Client: The target is a bacterial sulfurtransferase of the TusA family: MKFVKDIKADDTLDLVCRMCPLHLLEPGEKLACMKEGQVLEVLTDYDGALEDIPSWCEKCGQEFIGIEEDEDCYKLYIRKKKGNGDGKESVSG

The starting nanobody is: QVQLVESGGGLVQAGGSLRLSCAASGITISNYDMAWYRQDPGKQRALVARIYKVGVTVYDDSVKGRFTISRDNAKNTVHLQMNSLKPEDTAVYYCNAYNRKGSLNYWGQGTQVTVSS

Predicted starting complex, target first:
């Protein structure tokens, strides 16, 4: 895993003060609504996410880009590589 | 009294190796995220490598594949194996111990690494 800097994210998921396992469920749901190649920024203060999110990305075929540390949280960056099993369609307004 | 003592720095030729060690006293490092930082003249300290309490290691991209951080909880020590050294790796290297929950942040005095071309 590597430190990264100045990553431009297309969307942000704030999980600060959330408990495991929400750090795996919500990123999957968010990525399902994103286009291939887009970058999701995940904010978390849960140390276990440092292990769980990269492992989840590997299992689900998403690209884990890296981590940026902030004073108050971790910023984890994921590039959407393929659709997951959510399959849910949204209705455009 | 918390103390972090770095050793293993020195002068080495480009392409060479060094092994930095950090001996901790007054804390049990298994309760801390441990790291090595570097400081270039006139700049703020920059994170080089971290080993988290959970065992995950993270590296700056410029050292990934060349440097390896490790910890020995039984000896209360942290190491940085530095291989394939380059002149740009020249800096003062600091050991750091951090515990977010307790807002505890400890630093060593630093050890000079100098890589000659």
């Amino acid at each position: 895993m590597k430190f990264v800097k100045d990553i431009k994210a297309d969307d942000t998921l704030d999980l600060v003060c959330r408990m495991c396992p929400l750090h795996l469920l919500e990123p999957g749901e968010k990525l399902a609504c994103m286009k291939e190649g887009q970058v999701l920024e995940v904010l978390t203060d849960y140390d276990g996410a440092l292990e769980d999110i990269p492992s989840w990305c590997e299992k689900c075929g998403q690209e884990f880009i890296g981590i940026e540390e902030d004073e108050d949280c971790y910023k984890l960056y994921i590039r959407k590589k393929k659709g997951n099993g959510d399959g849910k369609e949204s209705v455009s307004g | 009294q918390v103390q972090l003592v770095e050793s293993g720095g020195g002068l080495v030729q480009a392409g060479g190796s060094l092994r930095l060690s950090c001996a901790a006293s007054g804390i049990t490092i298994s309760n801390y995220d441990m790291a090595w930082y570097r400081q270039d003249p006139g700049k703020q300290r920059a994170l080089v490598a971290r080993i988290y309490k959970v065992g995950v290691t993270v590296y700056d991209d410029s050292v990934k594949g060349r440097f390896t951080i490790s910890r020995d909880n039984a000896k209360n020590t942290v190491h940085l194996q530095m291989n394939s050294l380059k002149p740009e790796d020249t800096a003062v290297y600091y050991c750091n111990a951090y515990n977010r929950k307790g807002s505890l942040n400890y630093w060593g005095q630093g050890t000079q690494v100098t890589v000659s071309s």

Consultant: All structures and binding outcomes here are computational predictions, and none has been measured.

Client: Would V58A, in CDR2 and numbered sequentially, make the binder better? The starting design has no reliable pose to show what V58 touches.

Consultant: Probably, yes, and by a lot. A defined complex appears, with A58 against target M1 and F3. The smaller side chain may let CDR2 settle closer to the target's N-terminus. This becomes the parent.

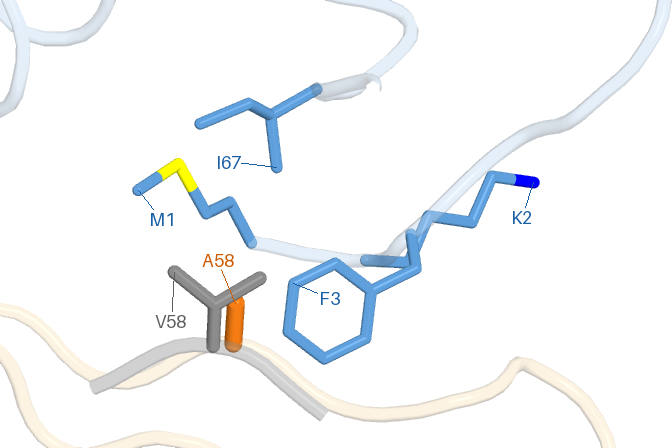
V58A beside target M1, K2, F3 and I67, with the old side chain gray, the new one orange and target residues blue. Dashes in these pictures mark polar contacts in a single prediction; only those that persist from model to model count as bonds in the text.

Client: Binder R50, in CDR2, forms a salt bridge with target E69. Does R50S help or hurt?

Consultant: It is predicted to hurt badly. No dependable pose remains, perhaps because serine has neither the reach nor the charge to pair with E69.

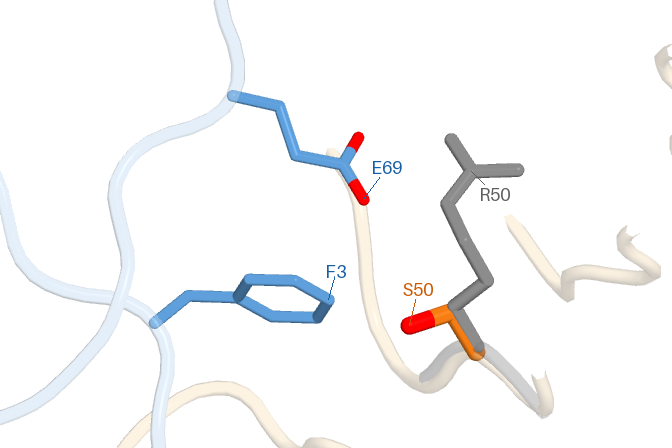
R50S overlaid near target F3 and E69.

Client: Any binding penalty from K53Y? This CDR2 lysine makes a salt bridge with target D47.

Consultant: None is predicted, and no bonus either. Tyrosine rests against D47 and hydrogen-bonds to it, apparently making up for the lost charge pair. The parent keeps K53.

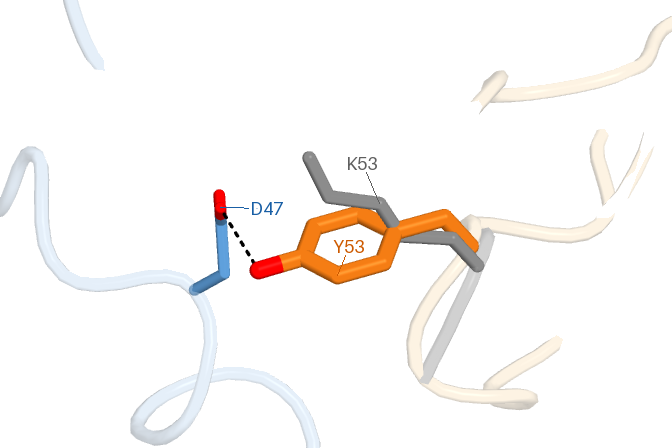
K53Y next to target D47.

Client: Could D33W boost predicted binding? In CDR1, D33 only grazes target Y74.

Consultant: No, it is predicted to reduce binding. Tryptophan presses against target E69 and Y74, but binder K53 loses its salt bridge with D47. The bulky ring may disturb the neighboring fit.

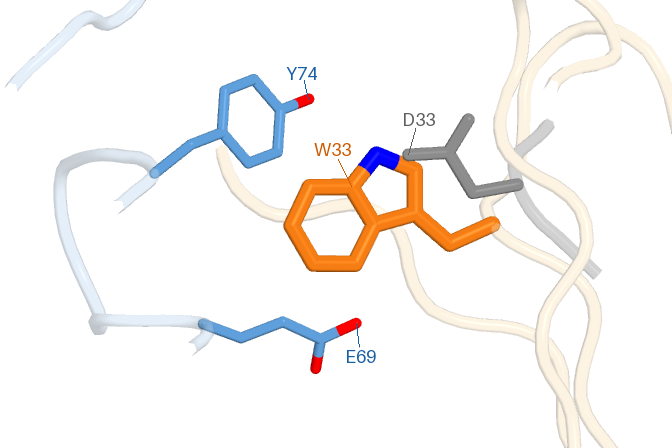
D33W with target E69 and Y74.

Client: The backbone of T57, in CDR2, hydrogen-bonds to that of target M1. Does T57S strengthen or weaken the complex?

Consultant: It strengthens the modelled complex and is carried forward. Serine makes the same backbone bond, so the contacts don't explain the gain.

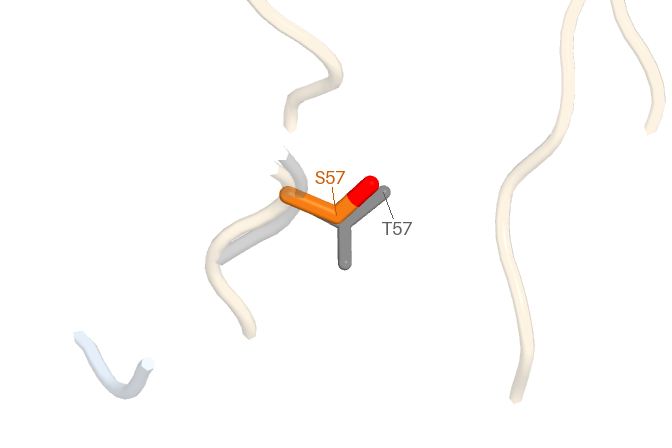
T57S, with no target residue close enough to draw.

Client: Would I29F improve the binder? I29, in CDR1, has no consistent contact with the target.

Consultant: Probably not; it looks unchanged. Phenylalanine doesn't engage the target either, so I29 stays.

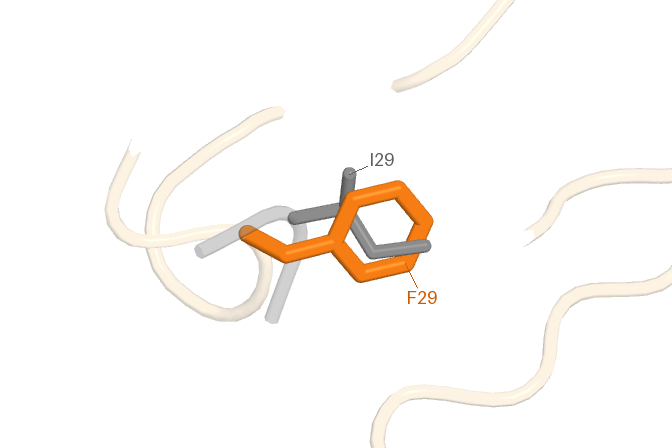
I29F, with no target residue in drawing range.

Client: Does S57G help or hurt, given serine's backbone bond to target M1?

Consultant: Neither, in the prediction. Glycine preserves that bond, which needs no side chain. The parent keeps serine.

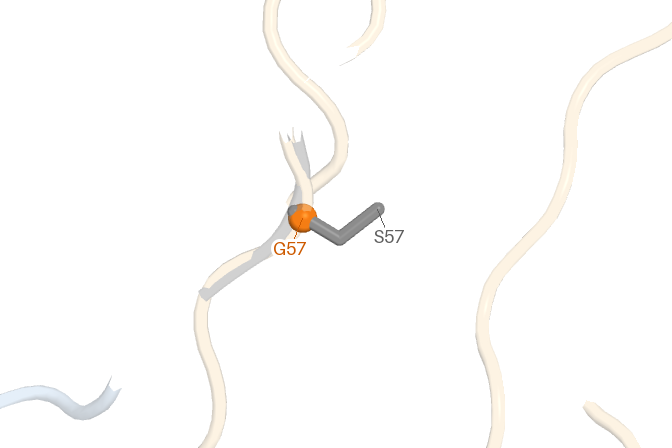
S57G, shown without target residues because none is near enough.

Client: Any penalty from V56R/Y59W/K101I? In CDR2, V56 sits against target M1, L50 and E51, and Y59 pairs its backbone with M1 and F3. K101, in CDR3, has no lasting contact.

Consultant: None is expected, but no bonus, so the parent stands. R56 gains a salt bridge with target E51, hydrogen bonds to S55 and the L50 backbone, and packing on P54. W59 keeps the backbone pairing and leans on M1, while I101 finds no steady partner. Binder D61 meets target K2, but binder R100 leaves Y74. The new polar bonds may only repay the cost of shedding water.

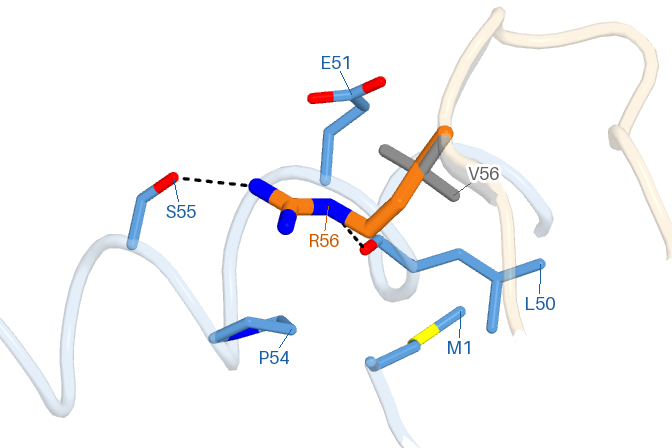
V56R among target M1, L50, E51, P54 and S55.

Client: Could R100Y boost predicted affinity? This CDR3 arginine forms a salt bridge with target D47, contacts D72 and Y74, and hydrogen-bonds to Y74.

Consultant: No, it is expected to lower affinity. Tyrosine only brushes target D45, E71 and Y74. A flexible, positive side chain seems better suited to this acidic patch.

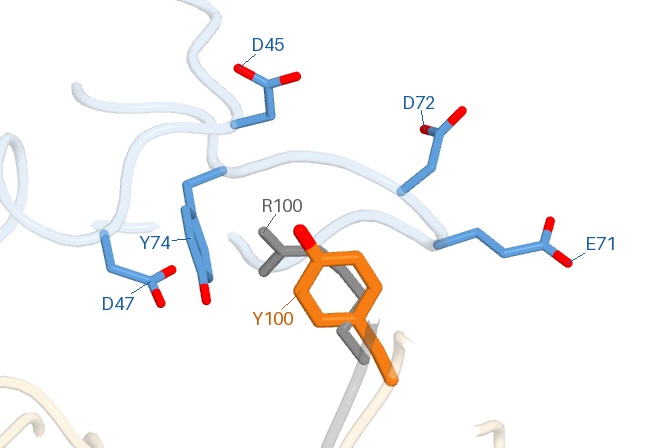
R100Y near target D45, D47, E71, D72 and Y74.

Client: Does D33N/N99E/K101I strengthen or weaken the complex? D33 just reaches target Y74, while N99 and K101 in CDR3 hold no steady contacts.

Consultant: It is predicted to strengthen it, giving a new parent. N33 hydrogen-bonds to target Y74, E99 skims D47, and I101 nestles against D45, E69, D72, C73 and Y74. Binder Y98 now bonds to E69 and binder G102 pairs with the E71 backbone, although R100 comes off Y74.

CDR3 appears to reseat itself, but no single substitution can take the credit. K101I made no steady contact in the earlier combination, so its fit seems to depend on its neighbors.

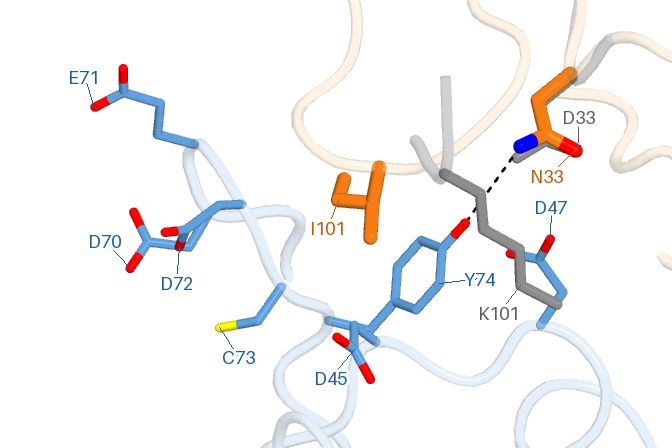
K101I and D33N overlaid near target D45, D47 and D70 through Y74.

Client: Would Y98R/I101K/G102R make the binder better? In CDR3, Y98 bonds to target E69, I101 lies against D45, E69 and D72 through Y74, and G102 pairs with the E71 backbone.

Consultant: Probably not; it looks far worse. R98 only grazes target E69, D70 and E71, and K101 and R102 lose steady contact. Binder R100 returns to Y74 and bonds to the D72 backbone, without rescuing the design. Positive charge apparently can't replace a close fit, even on an acidic surface.

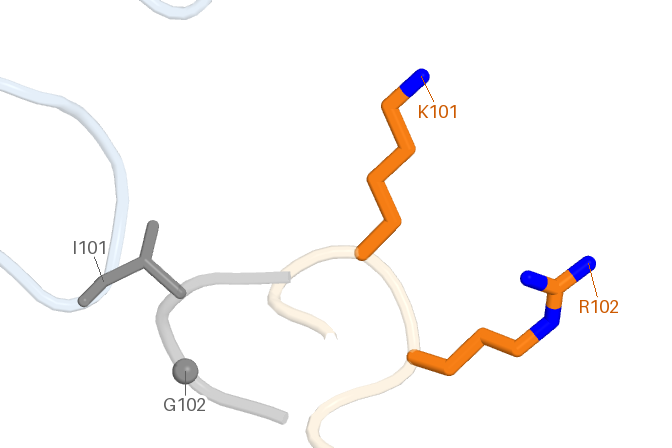
I101K and G102R overlaid, with no target residue close enough to draw.

Client: Does S57H help or hurt? Serine still makes its backbone bond with target M1.

Consultant: Neither, by the prediction, so S57 stays. Histidine retains the bond just as glycine does, suggesting that the main chain does the work here.

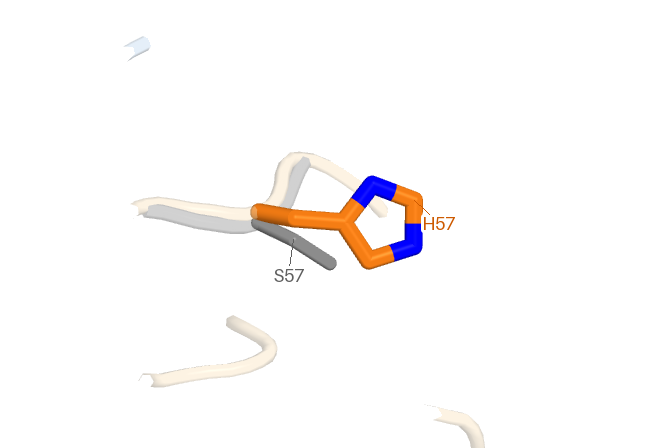
S57H, with no target residue near enough to show.

Client: Any penalty from I101H alone? The isoleucine packs against target D45, E69 and D72 through Y74.

Consultant: Yes, a large predicted penalty. Histidine makes no stable contact. Binder N33 and Y52 lose their contacts with target Y74, and Y98 loses its bond to E69, while binder K64 picks up target K2. This isolates I101 as important in this parent, probably as a hydrophobic anchor that steadies nearby contacts.

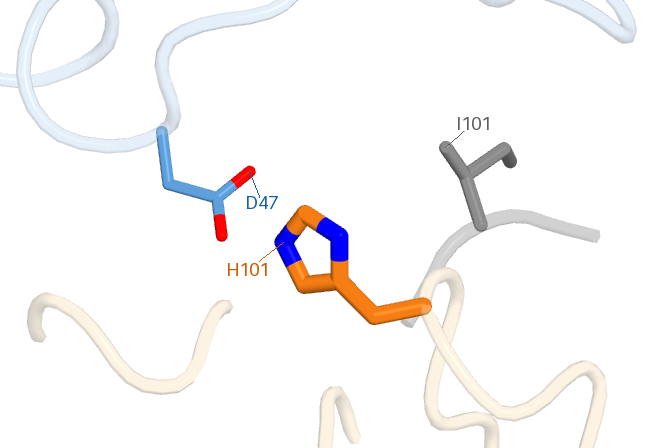
I101H overlaid near target D47.

Client: Could Y52Q/S57F/Y98W boost predicted binding? Y52, in CDR2, contacts target M1, L50, E69 and Y74. Both it and Y98 hydrogen-bond to E69, and S57 pairs with the M1 backbone.

Consultant: No, predicted binding drops sharply, and no credible pose emerges. Removing both tyrosines around E69 is a plausible cause, but the substitutions can't be separated.

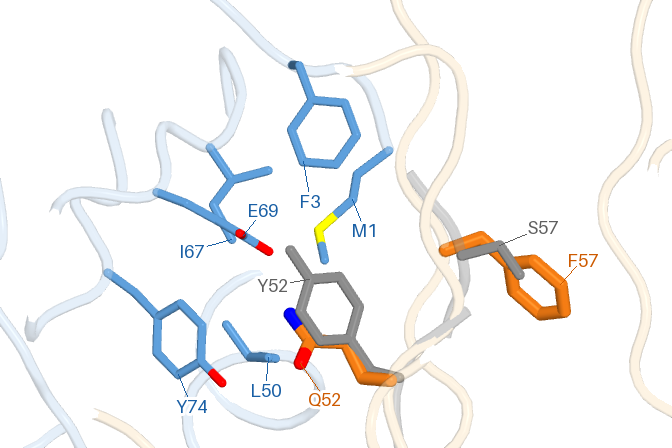
Y52Q and S57F overlaid near target M1, F3, L50, I67, E69 and Y74.

Client: Does R50S strengthen or weaken the complex in the current parent? R50 now lies against target F3 as well as forming the E69 salt bridge.

Consultant: It greatly weakens the modelled complex. A pose survives and serine touches F3, but the salt bridge is gone. Binder Y52 slips off target M1 and I101 off E69 and C73, though R100 regains Y74. Results in both parents point to the R50–E69 pair as an anchor.

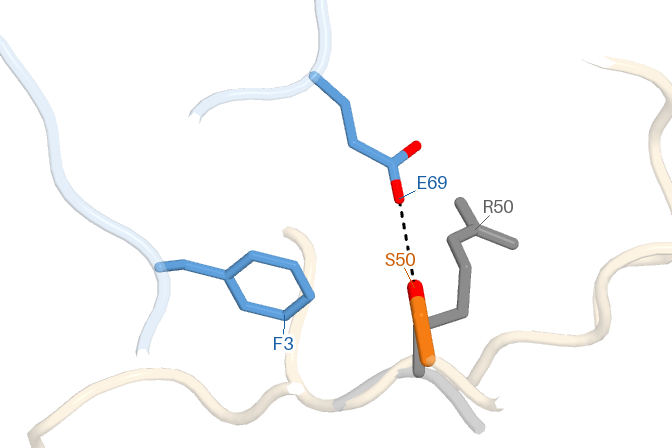
R50S beside target F3 and E69.

Client: Would Y52K improve the binder? The tyrosine spans target M1, L50, E69 and Y74, with a hydrogen bond to E69.

Consultant: Probably not; it looks much worse, with no trustworthy pose. Lysine could in principle pair with E69, but it presumably can't replace the ring's broad packing. The design with glutamine here lost its pose too.

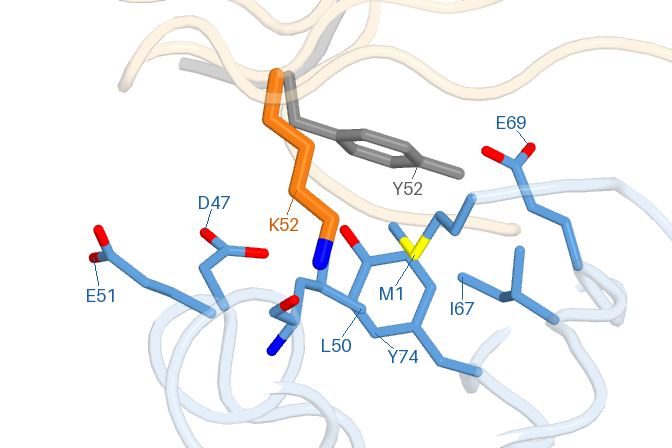
Y52K overlaid among target M1, D47, L50, E51, I67, E69 and Y74.

Client: Which design is best overall?

Consultant: The one carrying D33N/T57S/V58A/N99E/K101I, which has a confidently modelled interface and is predicted to bind far better than the start: QVQLVESGGGLVQAGGSLRLSCAASGITISNYNMAWYRQDPGKQRALVARIYKVGVSAYDDSVKGRFTISRDNAKNTVHLQMNSLKPEDTAVYYCNAYERIGSLNYWGQGTQVTVSS

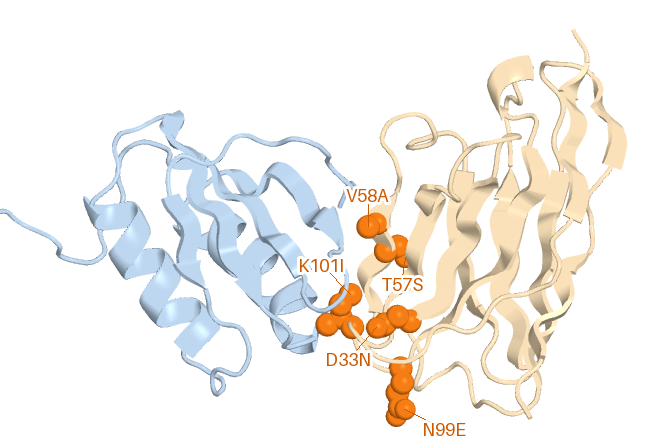
The final complex, with the target pale blue, the binder pale orange and side chains that differ from the start as orange spheres.

Client: What does this target want from a binder?

Consultant: The predictions favor backbone pairing between binder positions 57 and 59 and target M1 and F3, with a small alanine at 58. At 57, serine does better than threonine, and glycine or histidine matches serine. Target E69 is central and favors arginine at binder 50 and tyrosine at 52, supported by Y98. The target's D72 to Y74 stretch favors hydrophobic I101, in a setting that includes N33, E99 and G102. Target D47 accepts either lysine or tyrosine at binder 53.

The predictions argue against shortening R50, replacing the Y52 ring, putting tryptophan at 33 or tyrosine at 100, and making 101 polar once it is seated. They also discourage trading fitted CDR3 contacts for positive charge simply because the target is acidic.